Substitutions in a nanobody directed at CutA1

The target is the CutA1 divalent ion tolerance protein from Burkholderiaceae.

Target sequence: MISNIVNAQGLDHMTDTVVLILTTLPSTEAAATLSRQALDTKFAACVTQFAPVHSRYFWQGKFEETEEIVLLFKTTVEMAPKLKEWIARHHPYQTPEILSWPTSAHPAYAQWVAATGLQ

Starting nanobody, numbered sequentially along the chain: QVQLVEYGGGSVQAGGYLRLSCVASGSIFSDYAMGWYRQAPGKERELVASITSYGTTNYADSVKGRFTISRDNAKNTVYLQMNSLKPEDTAVYYCAAIRRKGDSADYWGQGTQVTVSS

A model of the two together, with the target as the first chain:
Amino acid sequence: MISNIVNAQGLDHMTDTVVLILTTLPSTEAAATLSRQALDTKFAACVTQFAPVHSRYFWQGKFEETEEIVLLFKTTVEMAPKLKEWIARHHPYQTPEILSWPTSAHPAYAQWVAATGLQ
Amino acid sequence: QVQLVEYGGGSVQAGGYLRLSCVASGSIFSDYAMGWYRQAPGKERELVASITSYGTTNYADSVKGRFTISRDNAKNTVYLQMNSLKPEDTAVYYCAAIRRKGDSADYWGQGTQVTVSS
């Protein structure tokens, strides 16, 4: 049973990492659709939809404010590049906000996230 | 600089169909989402349909299931197939190029009239 020790130690640091990906959508319907489709691909283990927010910015010299829906995706280091590209291709915006960062996670949660891509 | 020219407008009976096209001149068509907007007399201009360079579409609720947007990047052309037309679809239809969001246009065509008679 020596092989389990090497695998557990080598995997603990990698399996403790979850990549978060944030994007914004124009409506609850668009957000729900993108969320379900992303989960169907197995590229994301979980998608959290936030309550509506206000996005504020300048565009062509004009101040704009719009209501948007934030989605937060949870995935692995390995799957994050595929998920980011998938979100961009299926997003209703041409140049969508897509931000990602790694985070350390509770080990059991990180292991659960990692298991999604094995199915 | 993008310039947009619409074609295919006209008059049709209710229940009929029309196909609009929009040809973009300029070198950066593939960097834009393309959209169709319409403006009926006395109303604000509204988004009808949009399509990203990746082919992702969005439709106004009033046209879902009846209208189809498509694009041919090799020909710098976007299309709007309009089926099951209703008098309420009567408007000037504008082609638009959108860099950032599907509901904010950077460039506009001159518009083409669509008239649907009962």
């Amino acid at each position: 049973m020596i092989s389990n020790i090497v695998n557990a130690q080598g995997l603990d640091h990698m399996t403790d990492t979850v990549v978060l990906i944030l994007t914004t959508l124009p409506s609850t319907e668009a957000a729900a659709t993108l969320s379900r489709q992303a989960l169907d691909t197995k590229f994301a283990a979980c998608v959290t939809q936030f309550a509506p927010v206000h996005s504020r910015y300048f565009w062509q010299g004009k101040f704009e404010e719009t209501e948007e829906i934030v989605l937060l995706f949870k995935t692995t280091v390995e799957m994050a590049p595929k998920l980011k590209e998938w979100i961009a291709r299926h997003h209703p915006y041409q140049t969508p906000e897509i931000l990602s960062w790694p985070t350390s996670a509770h080990p059991a949660y990180a292991q659960w996230v990692a298991a999604t891509g094995l199915q | 600089q993008v310039q947009l020219v619409e074609y295919g407008g006209g008059s049709v009976q209710a229940g009929g169909y029309l196909r609009l096209s929009c040809v973009a001149s300029g070198s950066i068509f593939s960097d834009y989402a393309m959209g169709w907007y319409r403006q009926a007399p006395g109303k604000e201009r509204e988004l009808v349909a949009s399509i990203t360079s990746y082919g992702t579409t969005n439709y106004a609720d009033s046209v879902k299931g009846r209208f189809t947007i498509s694009r041919d990047n090799a020909k710098n052309t976007v299309y709007l197939q309009m089926n099951s037309l209703k008098p309420e679809d009567t408007a000037v239809y504008y082609c638009a190029a959108i860099r950032r969001k599907g509901d904010s246009a950077d460039y506009w065509g001159q518009g083409t009239q669509v008239t649907v008679s009962s």

All structures here are computed, and every judgment of binding rests on a predicted score for the interface rather than a measurement.

The first trial makes p.Asp106Tyr in CDR3 of the starting design, the initial reference. Asp106 lies against target Trp59 and hydrogen-bonds to target Gln60. The variant is a poorer predicted binder. It cannot be placed reliably on the target, so loss of that hydrogen bond is only a possible cause.

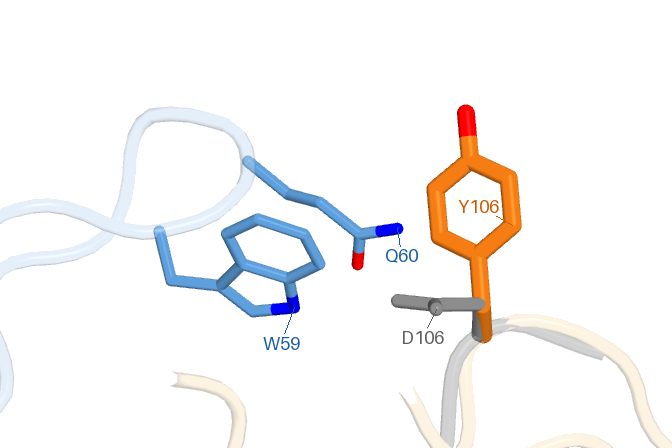
Substitution p.Asp106Tyr overlaid on the reference pose near target Trp59 and Gln60, with the old side chain gray, the new one orange and target residues blue. Only one of the repeated predictions is pictured each time, with dashes for its possible hydrogen bonds; a bond that most other predictions lack is treated as absent in the text.

Also in CDR3, p.Asp103Phe replaces an aspartate that makes no consistent target contact. Predicted affinity is far higher, and the variant becomes the reference. Phe103 nestles against target Pro26, Pro92 and Tyr93, while binder Lys101 gains a salt bridge to target Glu97. These proline and tyrosine rings probably offer a nonpolar surface that a phenyl group covers better than a carboxylate can.

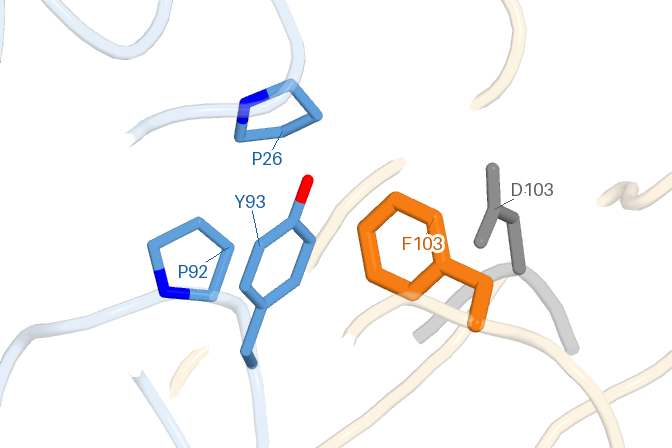
Substitution p.Asp103Phe with target Pro26, Pro92 and Tyr93.

The next trial, p.Arg99Leu, alters a CDR3 residue whose backbone hydrogen-bonds to target Thr95. The score is essentially unchanged, and the reference keeps arginine. Leucine makes the same bond, which suggests that the positive charge is dispensable.

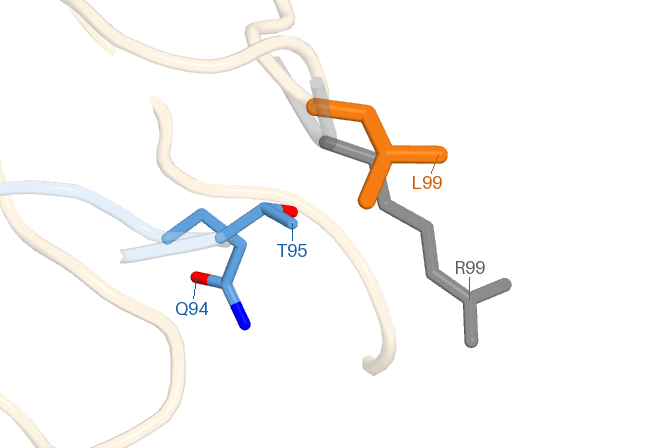
Substitution p.Arg99Leu beside target Gln94 and Thr95.

In CDR2, p.Tyr54Phe removes the hydroxyl from a ring resting on target Ala88 and Arg89. Predicted affinity is about the same, so tyrosine stays. Phe54 retains the Arg89 contact but not the one with Ala88, and the hydroxyl appears to contribute little.

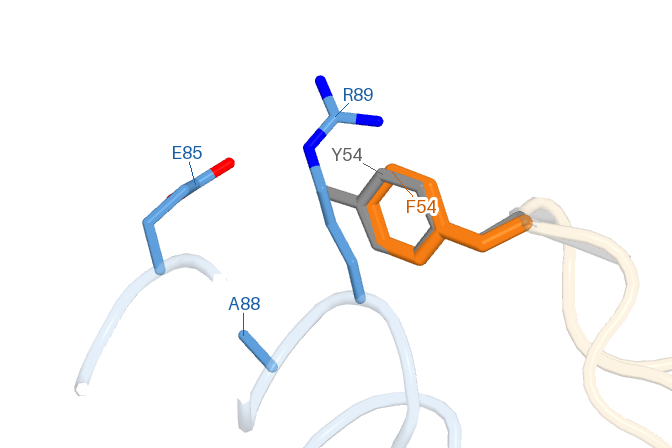
Substitution p.Tyr54Phe near target Glu85, Ala88 and Arg89.

The substitution p.Arg100Ile replaces a CDR3 arginine that leans on target Trp59 and forms a salt bridge with target Glu64. It is predicted to weaken binding. Ile100 still touches Trp59, now joined by binder Asp106, but the salt bridge is gone, a likely cost in this reference.

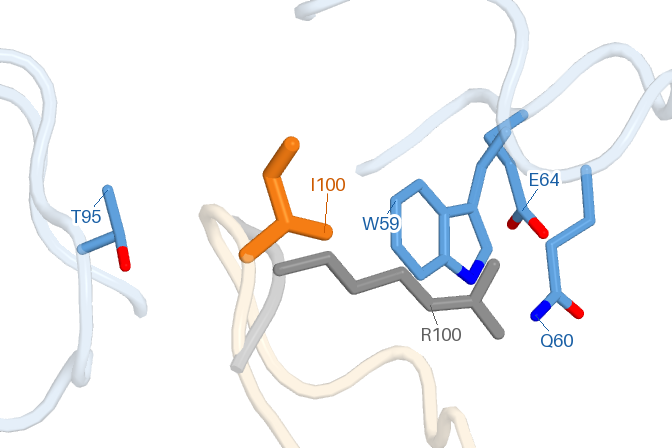
Substitution p.Arg100Ile with target Trp59, Gln60, Glu64 and Thr95.

With p.Arg100Met, a flexible, unbranched side chain replaces the same arginine beside target Trp59 and Glu64. This variant is also inferior by the score. Its contacts match those of the isoleucine variant, pointing to the missing charge pair more than to side-chain shape.

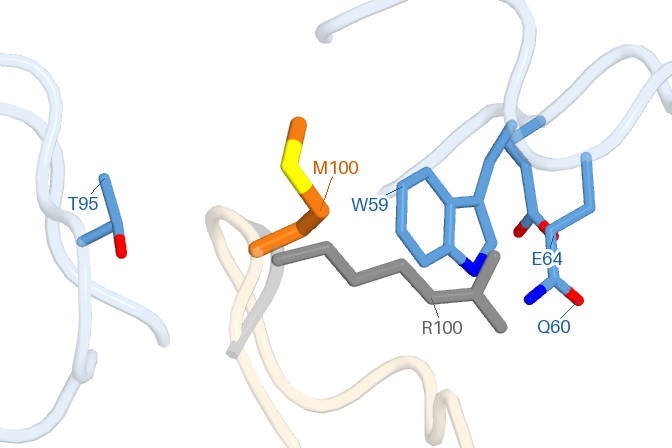
Substitution p.Arg100Met with target Trp59, Gln60, Glu64 and Thr95.

Further along CDR3, p.Ser104Asn changes a serine that only grazes target Glu64. The result is a better predicted binder and the new reference. Asn104 hydrogen-bonds to target Tyr57 and lies against target Trp59, which binder Lys101 and Asp106 now also touch. The amide's longer reach seems to improve the fit around these aromatics, outweighing the loss of salt bridges from binder Arg100 to target Glu64 and from binder Lys101 to target Glu68 and Glu97.

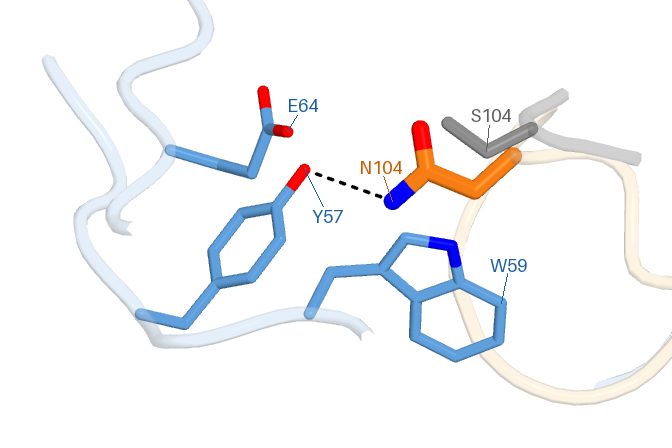
Substitution p.Ser104Asn among target Tyr57, Trp59 and Glu64.

The trial of p.Ser50Asp concerns a CDR2 serine in marginal contact with target Pro92. Predicted affinity is far lower. No dependable pose emerges, though a carboxylate might be costly to strip of water so near a nonpolar proline.

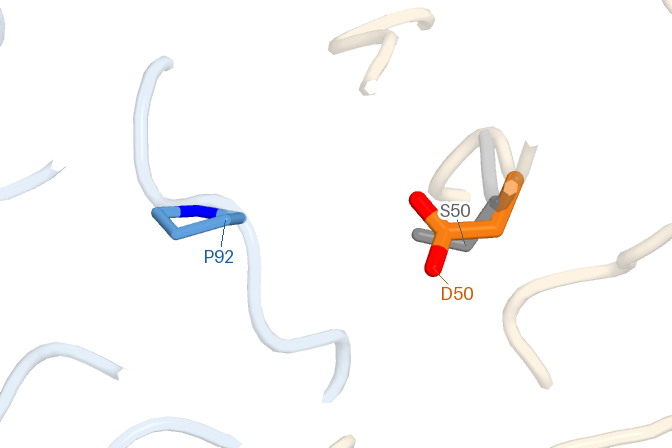
Substitution p.Ser50Asp beside target Pro92.

In p.Tyr32Glu + p.Tyr54Phe, the first tyrosine, in CDR1, brushes target Gln94, and the second rests on target Arg89. The pair is predicted to weaken binding greatly. Both new residues keep those contacts, but binder Lys101 loses touch with target Tyr57 and Trp59. Since p.Tyr54Phe alone is neutral in an earlier reference, suspicion falls on Glu32, which may unsettle the neighboring loops.

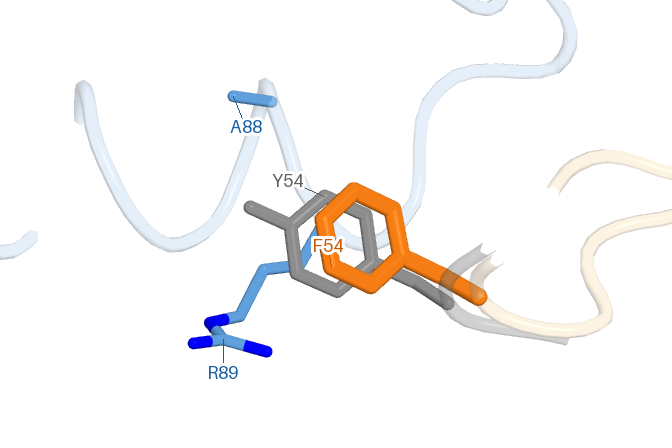
The p.Tyr54Phe member of the pair, with target Ala88 and Arg89.

Next, p.Arg99Ser shortens the residue whose backbone bonds to target Thr95. The variant is inferior by the score. That bond survives, while binder Lys101 shifts from target Tyr57 and Trp59 to target Glu68, Tyr93 and Thr95. Given that leucine is tolerated, position 99 may need bulk to hold CDR3 in shape.

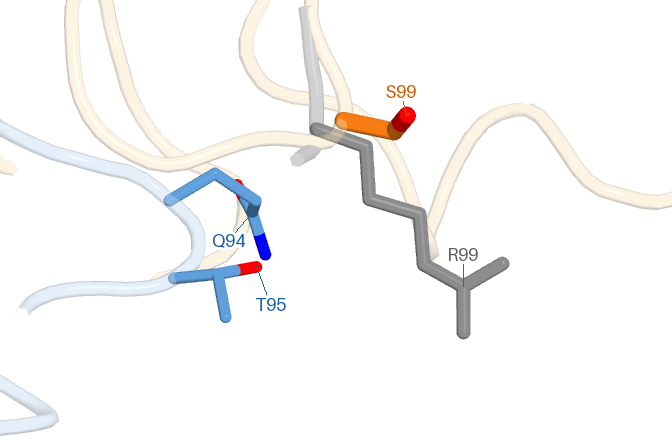
Substitution p.Arg99Ser beside target Gln94 and Thr95.

The combination p.Tyr32Glu + p.Thr52Arg replaces the tyrosine that brushes target Gln94 and a CDR2 threonine seated on target Pro92. It gives a far poorer predicted binder, with no trustworthy placement on the target. Arginine may crowd the proline, but its effect cannot be separated from that of Glu32.

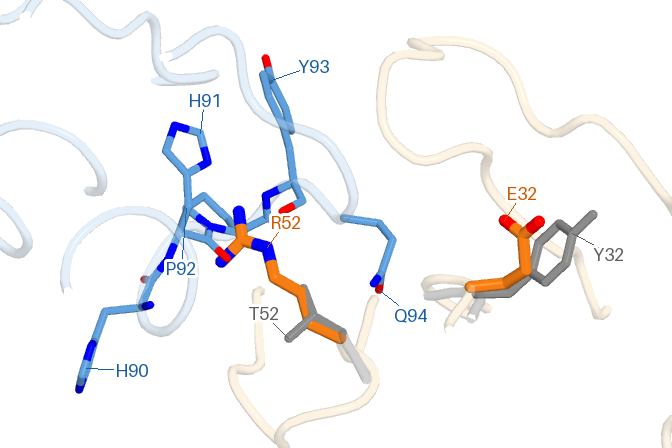
Substitutions p.Tyr32Glu + p.Thr52Arg overlaid on the reference pose, along target His90 to Gln94.

In p.Asn58Tyr + p.Arg99Leu, the CDR2 asparagine scarcely reaches target Pro26 and Pro92, and the arginine makes the backbone bond to target Thr95. The variant is superior by the score, and both substitutions enter the reference. Tyr58 covers target Pro26, Ser27 and Pro92, while Leu99 preserves the bond. Because p.Arg99Leu alone is neutral in an earlier reference, the gain probably comes from a second aromatic ring on the prolines that binder Phe103 already touches.

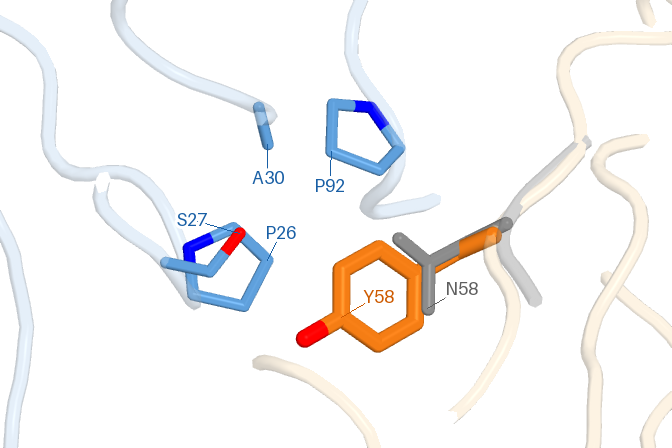
The p.Asn58Tyr member of the pair, with target Pro26, Ser27, Ala30 and Pro92.

The substitution p.Ile98Asp puts a charge in place of a CDR3 isoleucine that has only slight contact with target Gln94. Predicted affinity is much lower. Asp98 finds no stable target partner, and three other binder residues lose target contacts: Tyr58 with Ser27, Leu99 with Thr95, and Phe103 with Pro92. Such scattered losses suggest that isoleucine supports the binding loops from within.

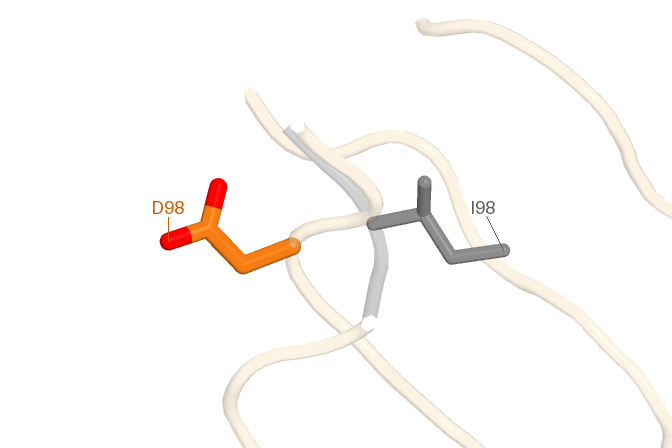
Substitution p.Ile98Asp, with no target residue near enough to draw.

The trial of p.Ser53Arg + p.Tyr58Ser changes two CDR2 residues. Ser53 hydrogen-bonds to target Gln94 through both backbone and side chain, and Tyr58 covers target Pro26, Ser27 and Pro92. The variant is far inferior by the score, and its pose is uncertain. Crowding at Gln94, loss of the ring, or both could be responsible.

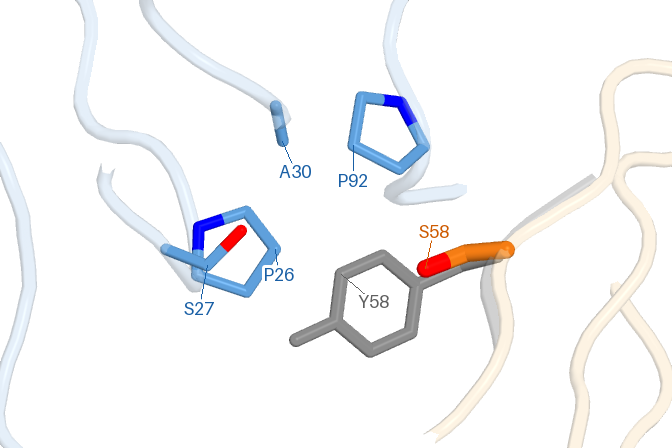
Substitution p.Tyr58Ser overlaid on the reference pose, with target Pro26, Ser27, Ala30 and Pro92.

With p.Tyr54Val + p.Asn104Ser, the residues replaced are the tyrosine on target Arg89 and the asparagine engaging target Tyr57 and Trp59. Together the substitutions are predicted to weaken binding. Val54 hardly reaches Arg89, and Ser104 hydrogen-bonds to target Glu64 instead of meeting the aromatics. Reversing the earlier gain at position 104 probably contributes, while valine's share is unresolved.

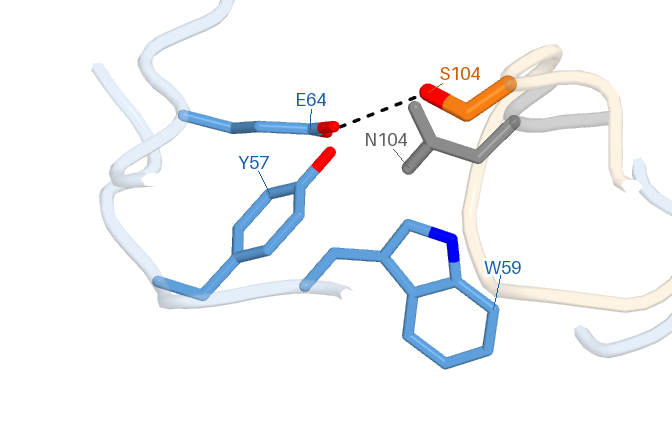
The p.Asn104Ser member of the pair, with target Tyr57, Trp59 and Glu64.

Next, p.Arg100Gly removes a side chain that lies against target Trp59. Predicted affinity hardly moves, and the reference keeps arginine. Gly100 just skims target Trp59 and Thr95, while binder Lys101 trades its Trp59 contact for a salt bridge with target Glu68. Unlike in the isoleucine and methionine trials, the reference has no bridge to target Glu64 to lose, which may explain the tolerance.

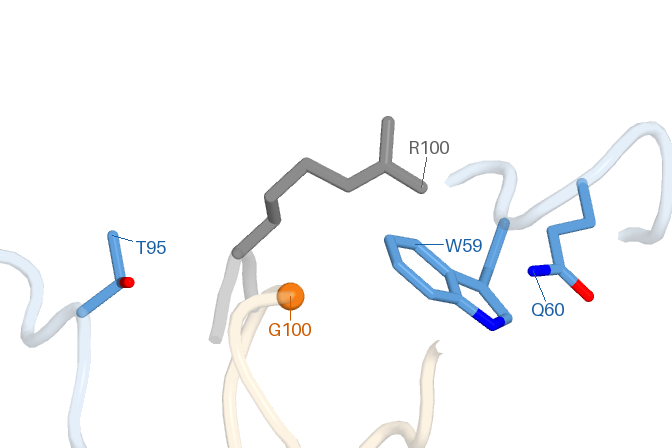
Substitution p.Arg100Gly near target Trp59, Gln60 and Thr95.

The substitution p.Tyr58Leu exchanges the ring on target Pro26, Ser27 and Pro92 for an aliphatic side chain. The variant is a much poorer predicted binder. Leu58 reaches only Pro92. Binder Lys101 leaves target Tyr57 and Trp59, and binder Asn104 loses its bond to Tyr57, although salt bridges to target Glu64 and Glu68 return. Hydrophobicity alone seems insufficient where a broad ring can span both prolines.

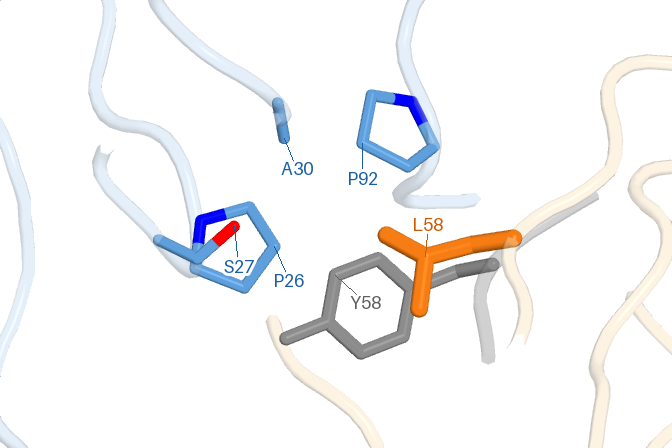
Substitution p.Tyr58Leu with target Pro26, Ser27, Ala30 and Pro92.

The best design overall carries p.Asn58Tyr + p.Arg99Leu + p.Asp103Phe + p.Ser104Asn. Its predicted affinity is far higher than that of the starting nanobody, and its interface is modelled with confidence.

Final sequence: QVQLVEYGGGSVQAGGYLRLSCVASGSIFSDYAMGWYRQAPGKERELVASITSYGTTYYADSVKGRFTISRDNAKNTVYLQMNSLKPEDTAVYYCAAILRKGFNADYWGQGTQVTVSS

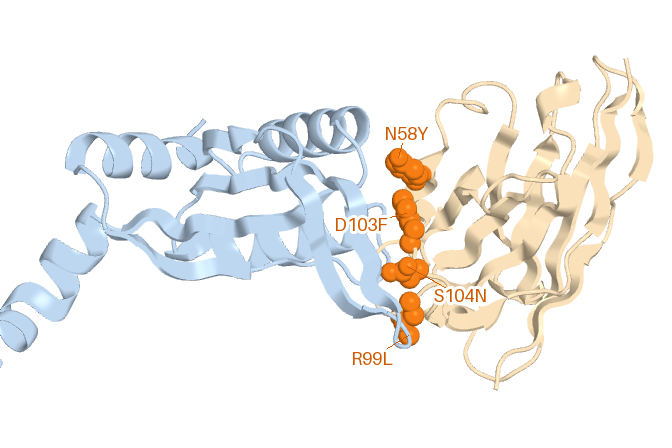
The final complex, with the target pale blue, the binder pale orange and side chains that differ from the start as orange spheres.

Against this target, the predictions favor aromatic rings at binder positions 58 and 103, covering target Pro26 and Pro92, and an asparagine at 104 to engage target Tyr57 and Trp59. These contacts appear to matter more than salt bridges from CDR3. They add to hydrogen bonds present from the start, which link binder Ala33 and Ser53 to target Gln94, binder Thr56 to the backbone of target Arg89, and the backbone of binder residue 99 to target Thr95. In the binder, position 99 accepts arginine or leucine, 54 accepts tyrosine or phenylalanine, and 100 tolerates glycine in a design already lacking its salt bridge.

The predictions disfavor acidic residues at binder positions 50 and 98, and probably 32, even though the original residues there scarcely meet the target. They also argue against leucine at 58, serine at 99 and tyrosine at 106, and against isoleucine or methionine at 100 while its salt bridge is present. Arginine at 52 or 53 is suspect, but each is tested only alongside another substitution.